Engineer: The target is UPF0235 protein CL891_00085 from a Dehalococcoidia bacterium, possibly just one domain of it, and the binder is a 94-residue minibinder.

Target sequence: MSYLKIKVQTNAKQSGVVNFIGGVLKVRVRAVPVDGKANLELVDLLGKILKLDSSEIRLVRGSRSRDKLVELKGISDEEIGQRISIDAS

Starting binder: DLEKEVKEKFEQMIYAIVDSAEDRAKERMKKEGISEIEQFDLLDEAYELAEKKLREAFKNYSLEEKKEIYEKYFDSDPEEYAKEKAEKIIKALQ

The two are predicted to dock like this:
């Protein structure tokens, strides 16, 4: 079980990865920060990037703030880095 | 629809201010040596409180007053305006 630190930019034109620096994945989402919509889009984006389904992705910290901590099942820290690098290429 | 546009732009301003308050709180927590895990919990609480206080401050404003406020925000230096409001919110949280 791995943990991933995330910084979210909301209300973007397109969703996607911005960078992965110092162990923090910066992403942008199209959703506004209302009614948890940004969190739902974040989980969907991570699933596509990391090849995980939603049951393997849990938001454990930062339900309201842009600084979030996510728990990931069935993936190592090394695999996380590899899959983020593949998505960026 | 003018009413919808005003509400949406006011919301954008609100979240810009709340985001700046979060940035200020994070800088302070790092200087104070607060653990990374504790920072997550404190930032989430600070975000909720900042949003609540800011919405309370504007709850009785008319749509015309809200429009005047966000036009001033978007026409001026919005980063400086957001920083000023954020610092007031952070002080109120202490």
């Amino acid at each position: 079980m791995s943990y991933l630190k995330i910084k979210v930019q909301t209300n973007a034109k397109q969703s996607g990865v911005v960078n992965f620096i110092g162990g923090v994945l910066k992403v942008r989402v199209r959703a506004v920060p209302v009614d948890g919509k940004a969190n739902l889009e974040l989980v969907d984006l991570l699933g596509k990037i990391l090849k995980l389904d939603s049951s393997e992705i849990r938001l454990v910290r930062g339900s309201r703030s842009r600084d979030k901590l996510v728990e990931l099942k069935g993936i190592s820290d090394e695999e996380i880095g590899q899959r983020i690098s593949i998505d960026a290429s | 629809d003018l009413e919808k546009e005003v509400k949406e732009k006011f919301e954008q301003m609100i979240y810009a201010i709340v985001d700046s308050a979060e940035d200020r709180a994070k800088e302070r927590m790092k200087k104070e040596g607060i653990s990374e895990i504790e920072q997550f919990d404190l930032l989430d609480e600070a975000y909720e409180l900042a949003e609540k206080k800011l919405r309370e401050a504007f709850k009785n404003y008319s749509l015309e007053e809200k429009k005047e406020i966000y036009e001033k925000y978007f026409d001026s230096d919005p980063e400086e305006y957001a920083k000023e409001k954020a610092e007031k919110i952070i002080k109120a949280l202490q």

How does it sit?

Analyst: Two of its helices lie against a largely basic patch of strands and loops. On helix 1, Y15 meets the target's P33 and V34, while D19, E22 and D23 gather around its R66. Helix 2 runs past the target's K5 and along the stretch from R61 to L69. All structures and effects on binding here are computed, and none has been tested experimentally.

Engineer: What happens with D23Y, F40K and D44W in the binder?

Analyst: D23 forms salt bridges with the target's K7 and R66, and F40 rests on R61, D67, K68 and L69. D44 pairs with R64 and hydrogen-bonds to the backbone of S63, R64 and S65. The variant is predicted to impair binding severely and has no reliable pose. Removing two acids and adding a lysine probably suits this basic surface poorly, and tryptophan cannot accept those hydrogen bonds.

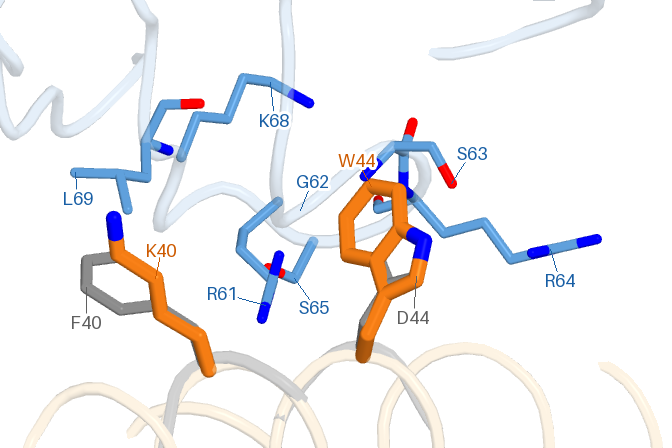
D44W and F40K laid onto the earlier pose near target R61 to S65, K68 and L69, with old side chains gray, new ones orange and target residues blue. Each close-up shows one of several predicted models, with close polar atoms joined by dashes; some don't hold up in repeat predictions, and the text doesn't count them.

Engineer: And D19S, D23Q and K26R?

Analyst: Both aspartates pair with the target's R66, and K26 pairs with its D67. The predicted effect is negative, with the binder's placement uncertain. Arginine keeps the positive charge, so I suspect the loss of two acids around R66.

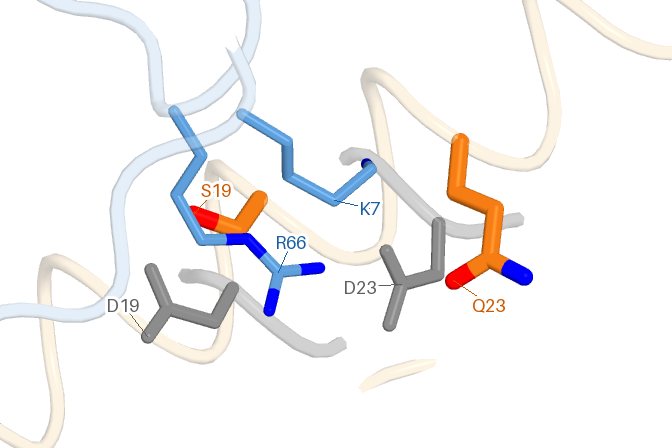
D19S and D23Q with target K7 and R66.

Engineer: What about L43M, D44N and E48K?

Analyst: L43 lies against the target's D67, while D44 and E48 both form salt bridges with R64. This variant is inferior by the score and does not dock convincingly. A likely cause is that one partner of R64 turns neutral and the other becomes positive.

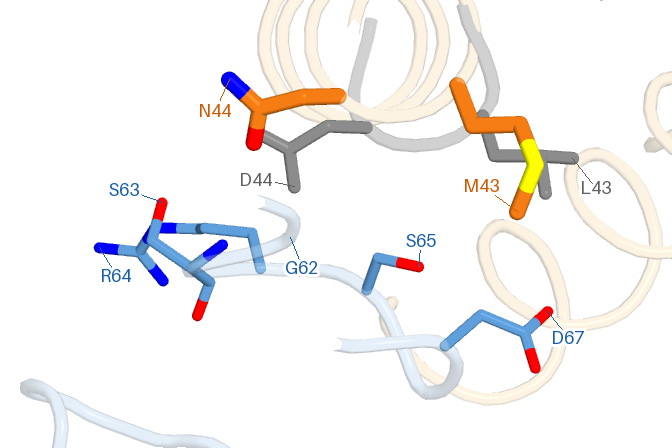
D44N and L43M with target G62 to S65 and D67.

Engineer: How do E22D and F40D fare?

Analyst: E22 pairs with the target's R66 and hydrogen-bonds to the backbone of R66 and D67. F40 covers the patch around L69. The pair is expected to reduce affinity, and no dependable pose emerges. A shorter acid may not reach that backbone, while D40 would replace a broad ring with a charge near the target's own D67.

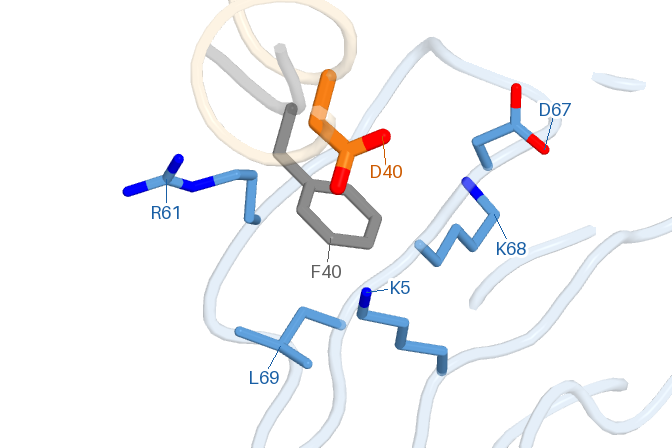
F40D with target K5, R61 and D67 to L69.

Engineer: Take K26A, E36Q and L43I.

Analyst: K26 and L43 both contact the target's D67, and E36 pairs with its K5. Binding is predicted to be impaired, with the arrangement unresolved. Giving up two salt bridges could explain it, though the branched isoleucine may also fit differently.

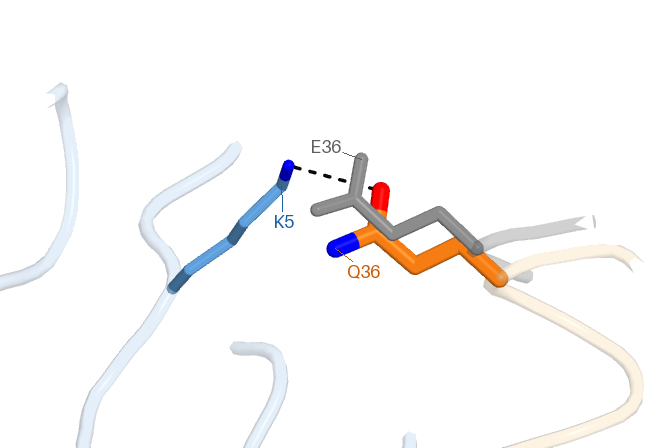
E36Q with target K5.

Engineer: What do K26R and D41Q do?

Analyst: K26 pairs with the target's D67 close to its K7, and D41 pairs with R61. The predicted effect is negative, again without a trustworthy pose. Glutamine gives up a charge pair, and the larger arginine may sit awkwardly near K7. Either could be responsible.

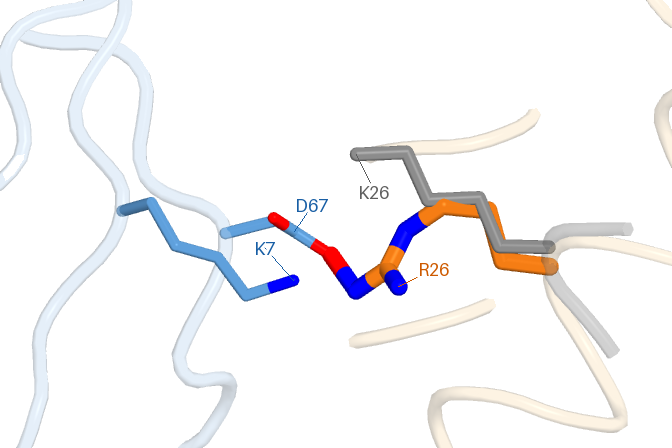
K26R with target K7 and D67.

Engineer: And D23E with E36Q?

Analyst: D23 bridges the target's K7 and R66, and E36 engages K5. The variant is inferior by the score, and its position on the target is unclear. Both unfavorable variants with E36Q suggest that K5 wants an acid opposite it, but the extra length at 23 could matter too.

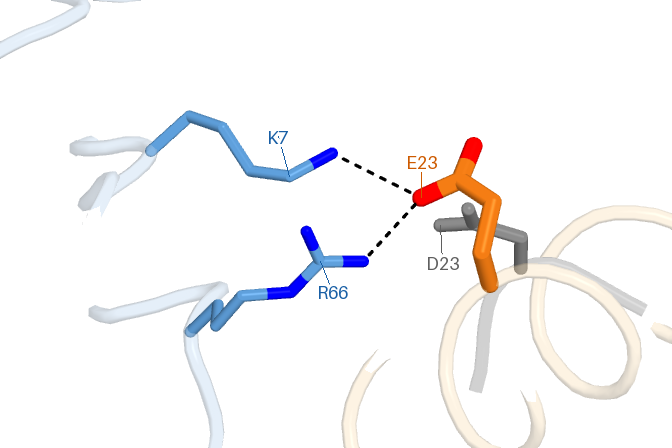
D23E with target K7 and R66.

Engineer: How about F40K, L43A and Y47W?

Analyst: F40 and L43 share the target's D67, and Y47 leans on R64 and S65. These substitutions are expected to reduce affinity and give no credible pose. Lysine and alanine probably provide less packing, with the new charge close to R61 and K68. Tryptophan's part cannot be separated out.

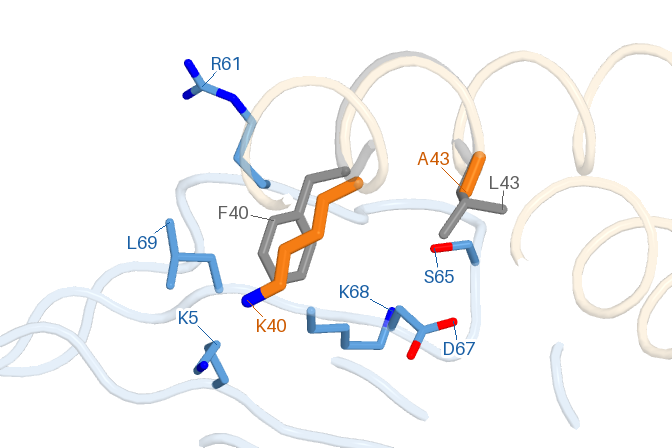
F40K and L43A laid onto the earlier pose near target K5, R61, S65 and D67 to L69.

Engineer: What comes of K30I and F40Y?

Analyst: K30 has no lasting contact with the target, while F40 sits on R61, D67, K68 and L69. The variant is predicted to improve binding and becomes the best design so far, so both substitutions carry forward. Y40 covers the same residues, I30 stays clear, and the binder's E22 gains a hydrogen bond to S65. Tyrosine keeps the ring and adds a hydroxyl that may suit these polar surroundings, but removing a lysine could also help against a basic target.

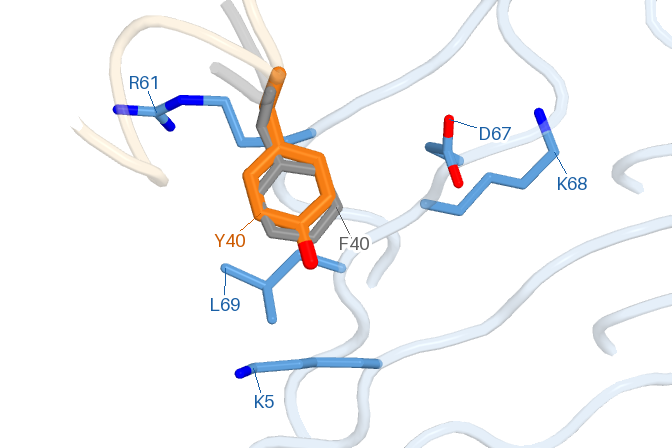
F40Y with target K5, R61 and D67 to L69.

Engineer: From there, what about Y47V, K53L and A86G?

Analyst: Y47 touches the target's R64 and S65, whereas K53 and A86 make no regular contact. The predicted effect is positive, and all three enter the best design so far. V47 touches only R64, and L53 and G86 remain off the interface. A large ring at 47 seems dispensable, but the contacts do not explain the gain.

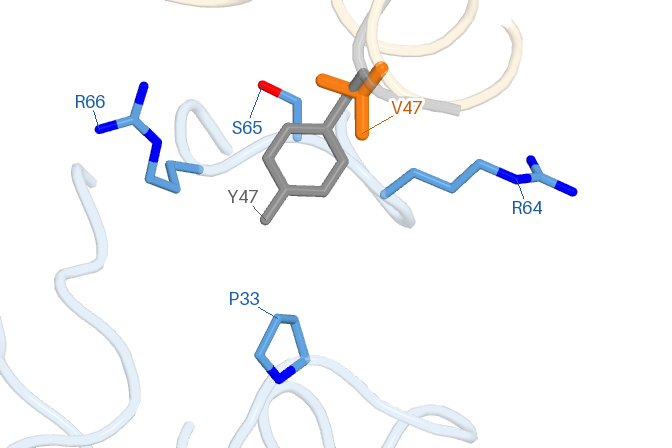
Y47V with target P33 and R64 to R66.

Engineer: What happens with K26N and Y40F?

Analyst: K26 forms its salt bridge with the target's D67, and Y40 covers the patch around L69. This is inferior by the score to the best design so far. F40 keeps the same neighbors, but N26 hardly reaches D67. The lost charge pair is the visible explanation, although the missing hydroxyl may contribute.

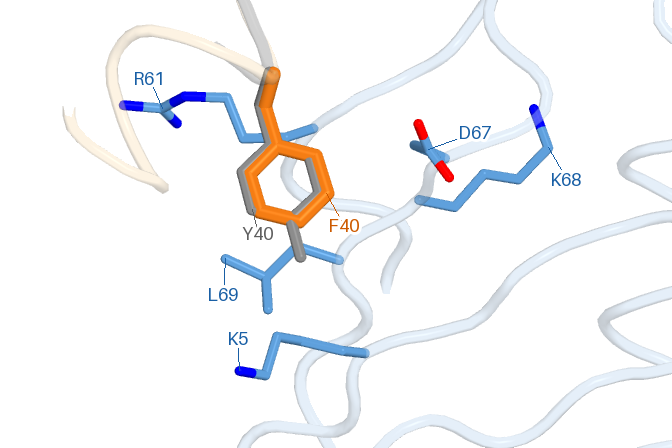
Y40F with target K5, R61 and D67 to L69.

Engineer: And K26M with E48Q?

Analyst: K26 pairs with the target's D67, and E48 with its R64. Affinity is expected to fall sharply. M26 and Q48 still lie against those partners, but neither forms a salt bridge. The binder's E22 picks up contacts with D67, and D23 pairs with K7, without making up the deficit. That suggests similar shape is not enough when both charges go.

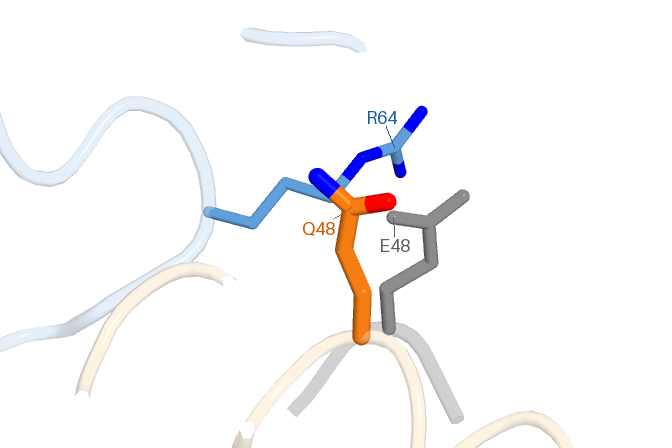
E48Q with target R64.

Engineer: What do M29Y and F74L bring?

Analyst: Neither M29 on helix 1 nor F74 on helix 3 touches the target consistently. The variant is superior by the score, and both substitutions join the best design so far. Y29 and L74 make no stable contact either, so the interface offers no explanation. A change in the binder's own packing is one possibility.

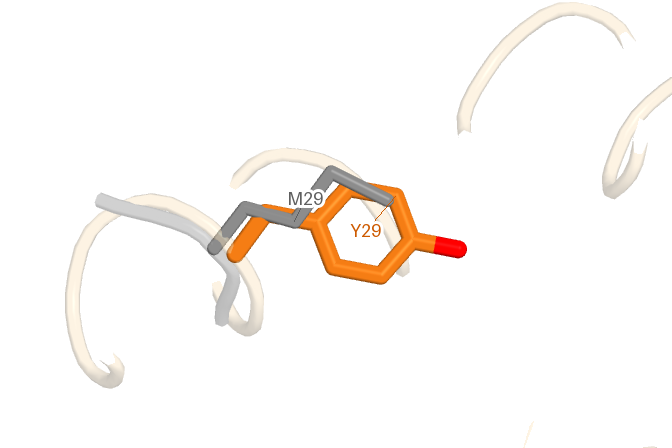
M29Y, with no target residue near enough to be drawn.

Engineer: How does D23V with E48Q compare?

Analyst: D23 pairs with the target's R66, and E48 with R64. The predicted effect is strongly negative. V23 only grazes R66, Q48 rests on R64 without a salt bridge, and the binder's D19 loses its backbone hydrogen bond to R66. Both variants with E48Q fare much worse, which points to that charge, though each also removes another salt bridge.

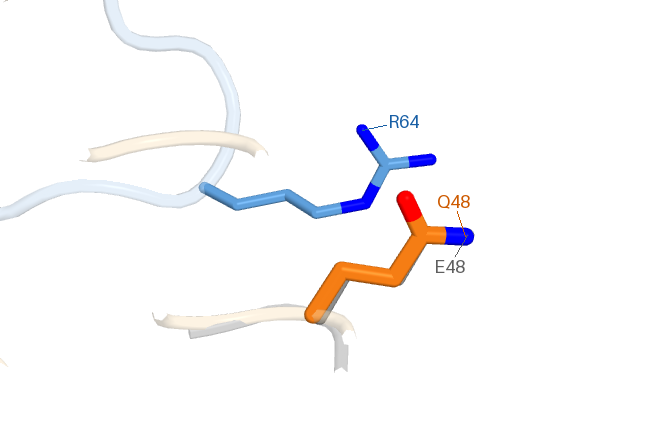
E48Q with target R64.

Engineer: What about L43N and D44F?

Analyst: L43 rests on the target's D67. D44 lies against G62 and R64, hydrogen-bonding to S63 and the backbone from S63 to S65. Binding is predicted to be greatly impaired, and no reliable pose remains. Phenylalanine is bulky and cannot supply those bonds, so the loop probably loses an anchor. N43 may cost some packing as well.

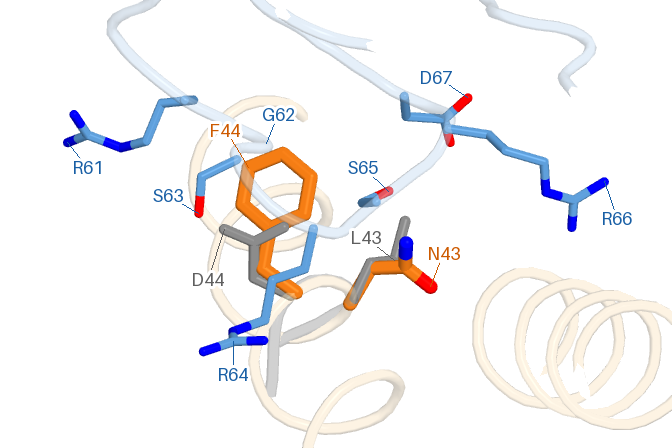
D44F and L43N laid onto the earlier pose near target R61 to D67.

Engineer: And D19F with D41Q?

Analyst: D19 holds the target's R66 through packing, a salt bridge and a backbone hydrogen bond, while D41 pairs with R61. The variant is expected to reduce affinity. F19 keeps the backbone bond and touches P33 and R66, and Q41 hydrogen-bonds to R61. Elsewhere, V47 reaches S65, but K26 stops packing on D67 and Y40 leaves L69. The new neutral contacts seem insufficient to replace two salt bridges and that packing.

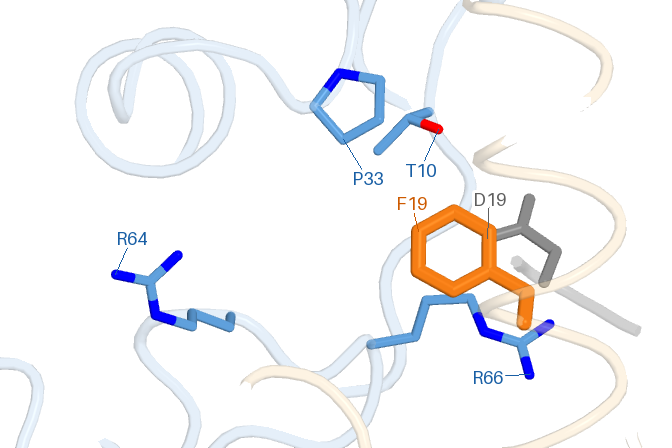
D19F with target T10, P33, R64 and R66.

Engineer: What do E11A and A57M do?

Analyst: Neither E11 nor A57 has a persistent target contact. Predicted binding is essentially unchanged, so the best design so far stands. The new side chains also stay off the target, which probably explains the tolerance.

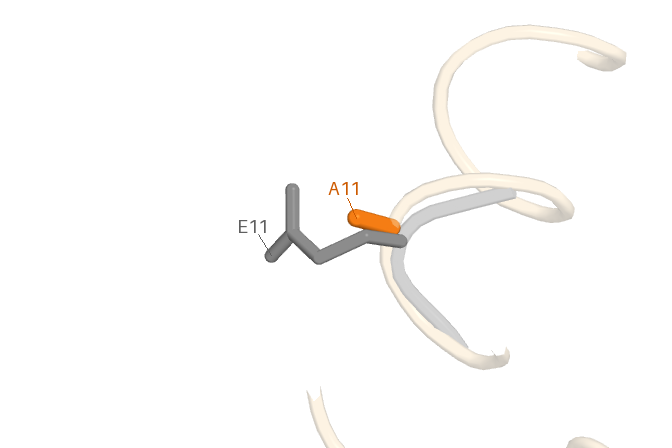
E11A, with no target residue near enough to be drawn.

Engineer: And L2K with I89V?

Analyst: L2 and I89 sit near the binder's ends, without regular target contact. The predicted effect is about neutral, and neither substitution is kept. K2 and V89 do not engage the target either, so this added lysine is probably too remote to matter.

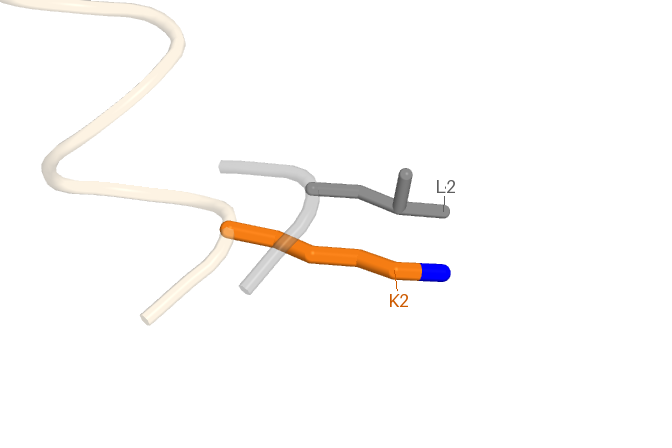
L2K, with no target residue near enough to be drawn.

Engineer: Which design comes out best overall?

Analyst: The one carrying M29Y, K30I, F40Y, Y47V, K53L, F74L and A86G. It is predicted to bind far better than the start, with a confidently modeled interface.

Its sequence: DLEKEVKEKFEQMIYAIVDSAEDRAKERYIKEGISEIEQYDLLDEAVELAEKLLREAFKNYSLEEKKEIYEKYLDSDPEEYAKEKGEKIIKALQ

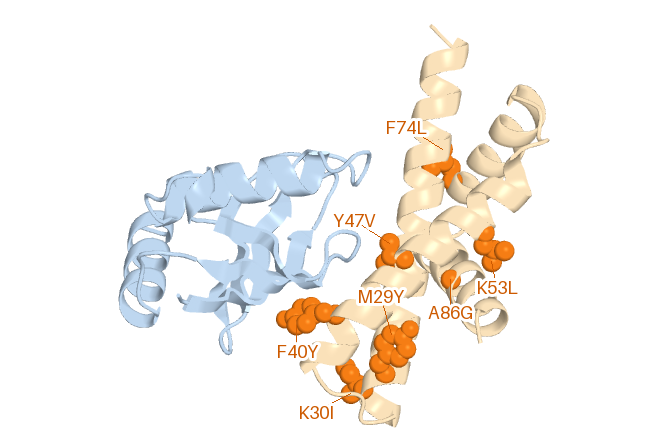
The final complex, with the target pale blue, the binder pale orange and side chains that differ from the start as orange spheres.

Engineer: So what does this target want from a binder?

Analyst: The predictions favor acids facing its basic residues: the binder's D19, E22 and D23 around R66, E36 at K5, D41 at R61, and E48 at R64. They also favor a small acid at 44, hydrogen-bonding to the S63 to S65 backbone, and lysine at 26 opposite the target's D67.

For packing, they favor an aromatic ring at 40, tyrosine in the best design, over R61 and D67 to L69, with L43 against D67. Valine suffices at 47, and Y15 meets P33, though it is never varied.

They argue against neutralizing or reversing the paired charges, putting a charge at 40, or placing a bulky ring at 44. Positions away from the interface leave more room for change. Since every variant combines substitutions, these preferences are inferred from patterns, and no single residue's contribution is isolated.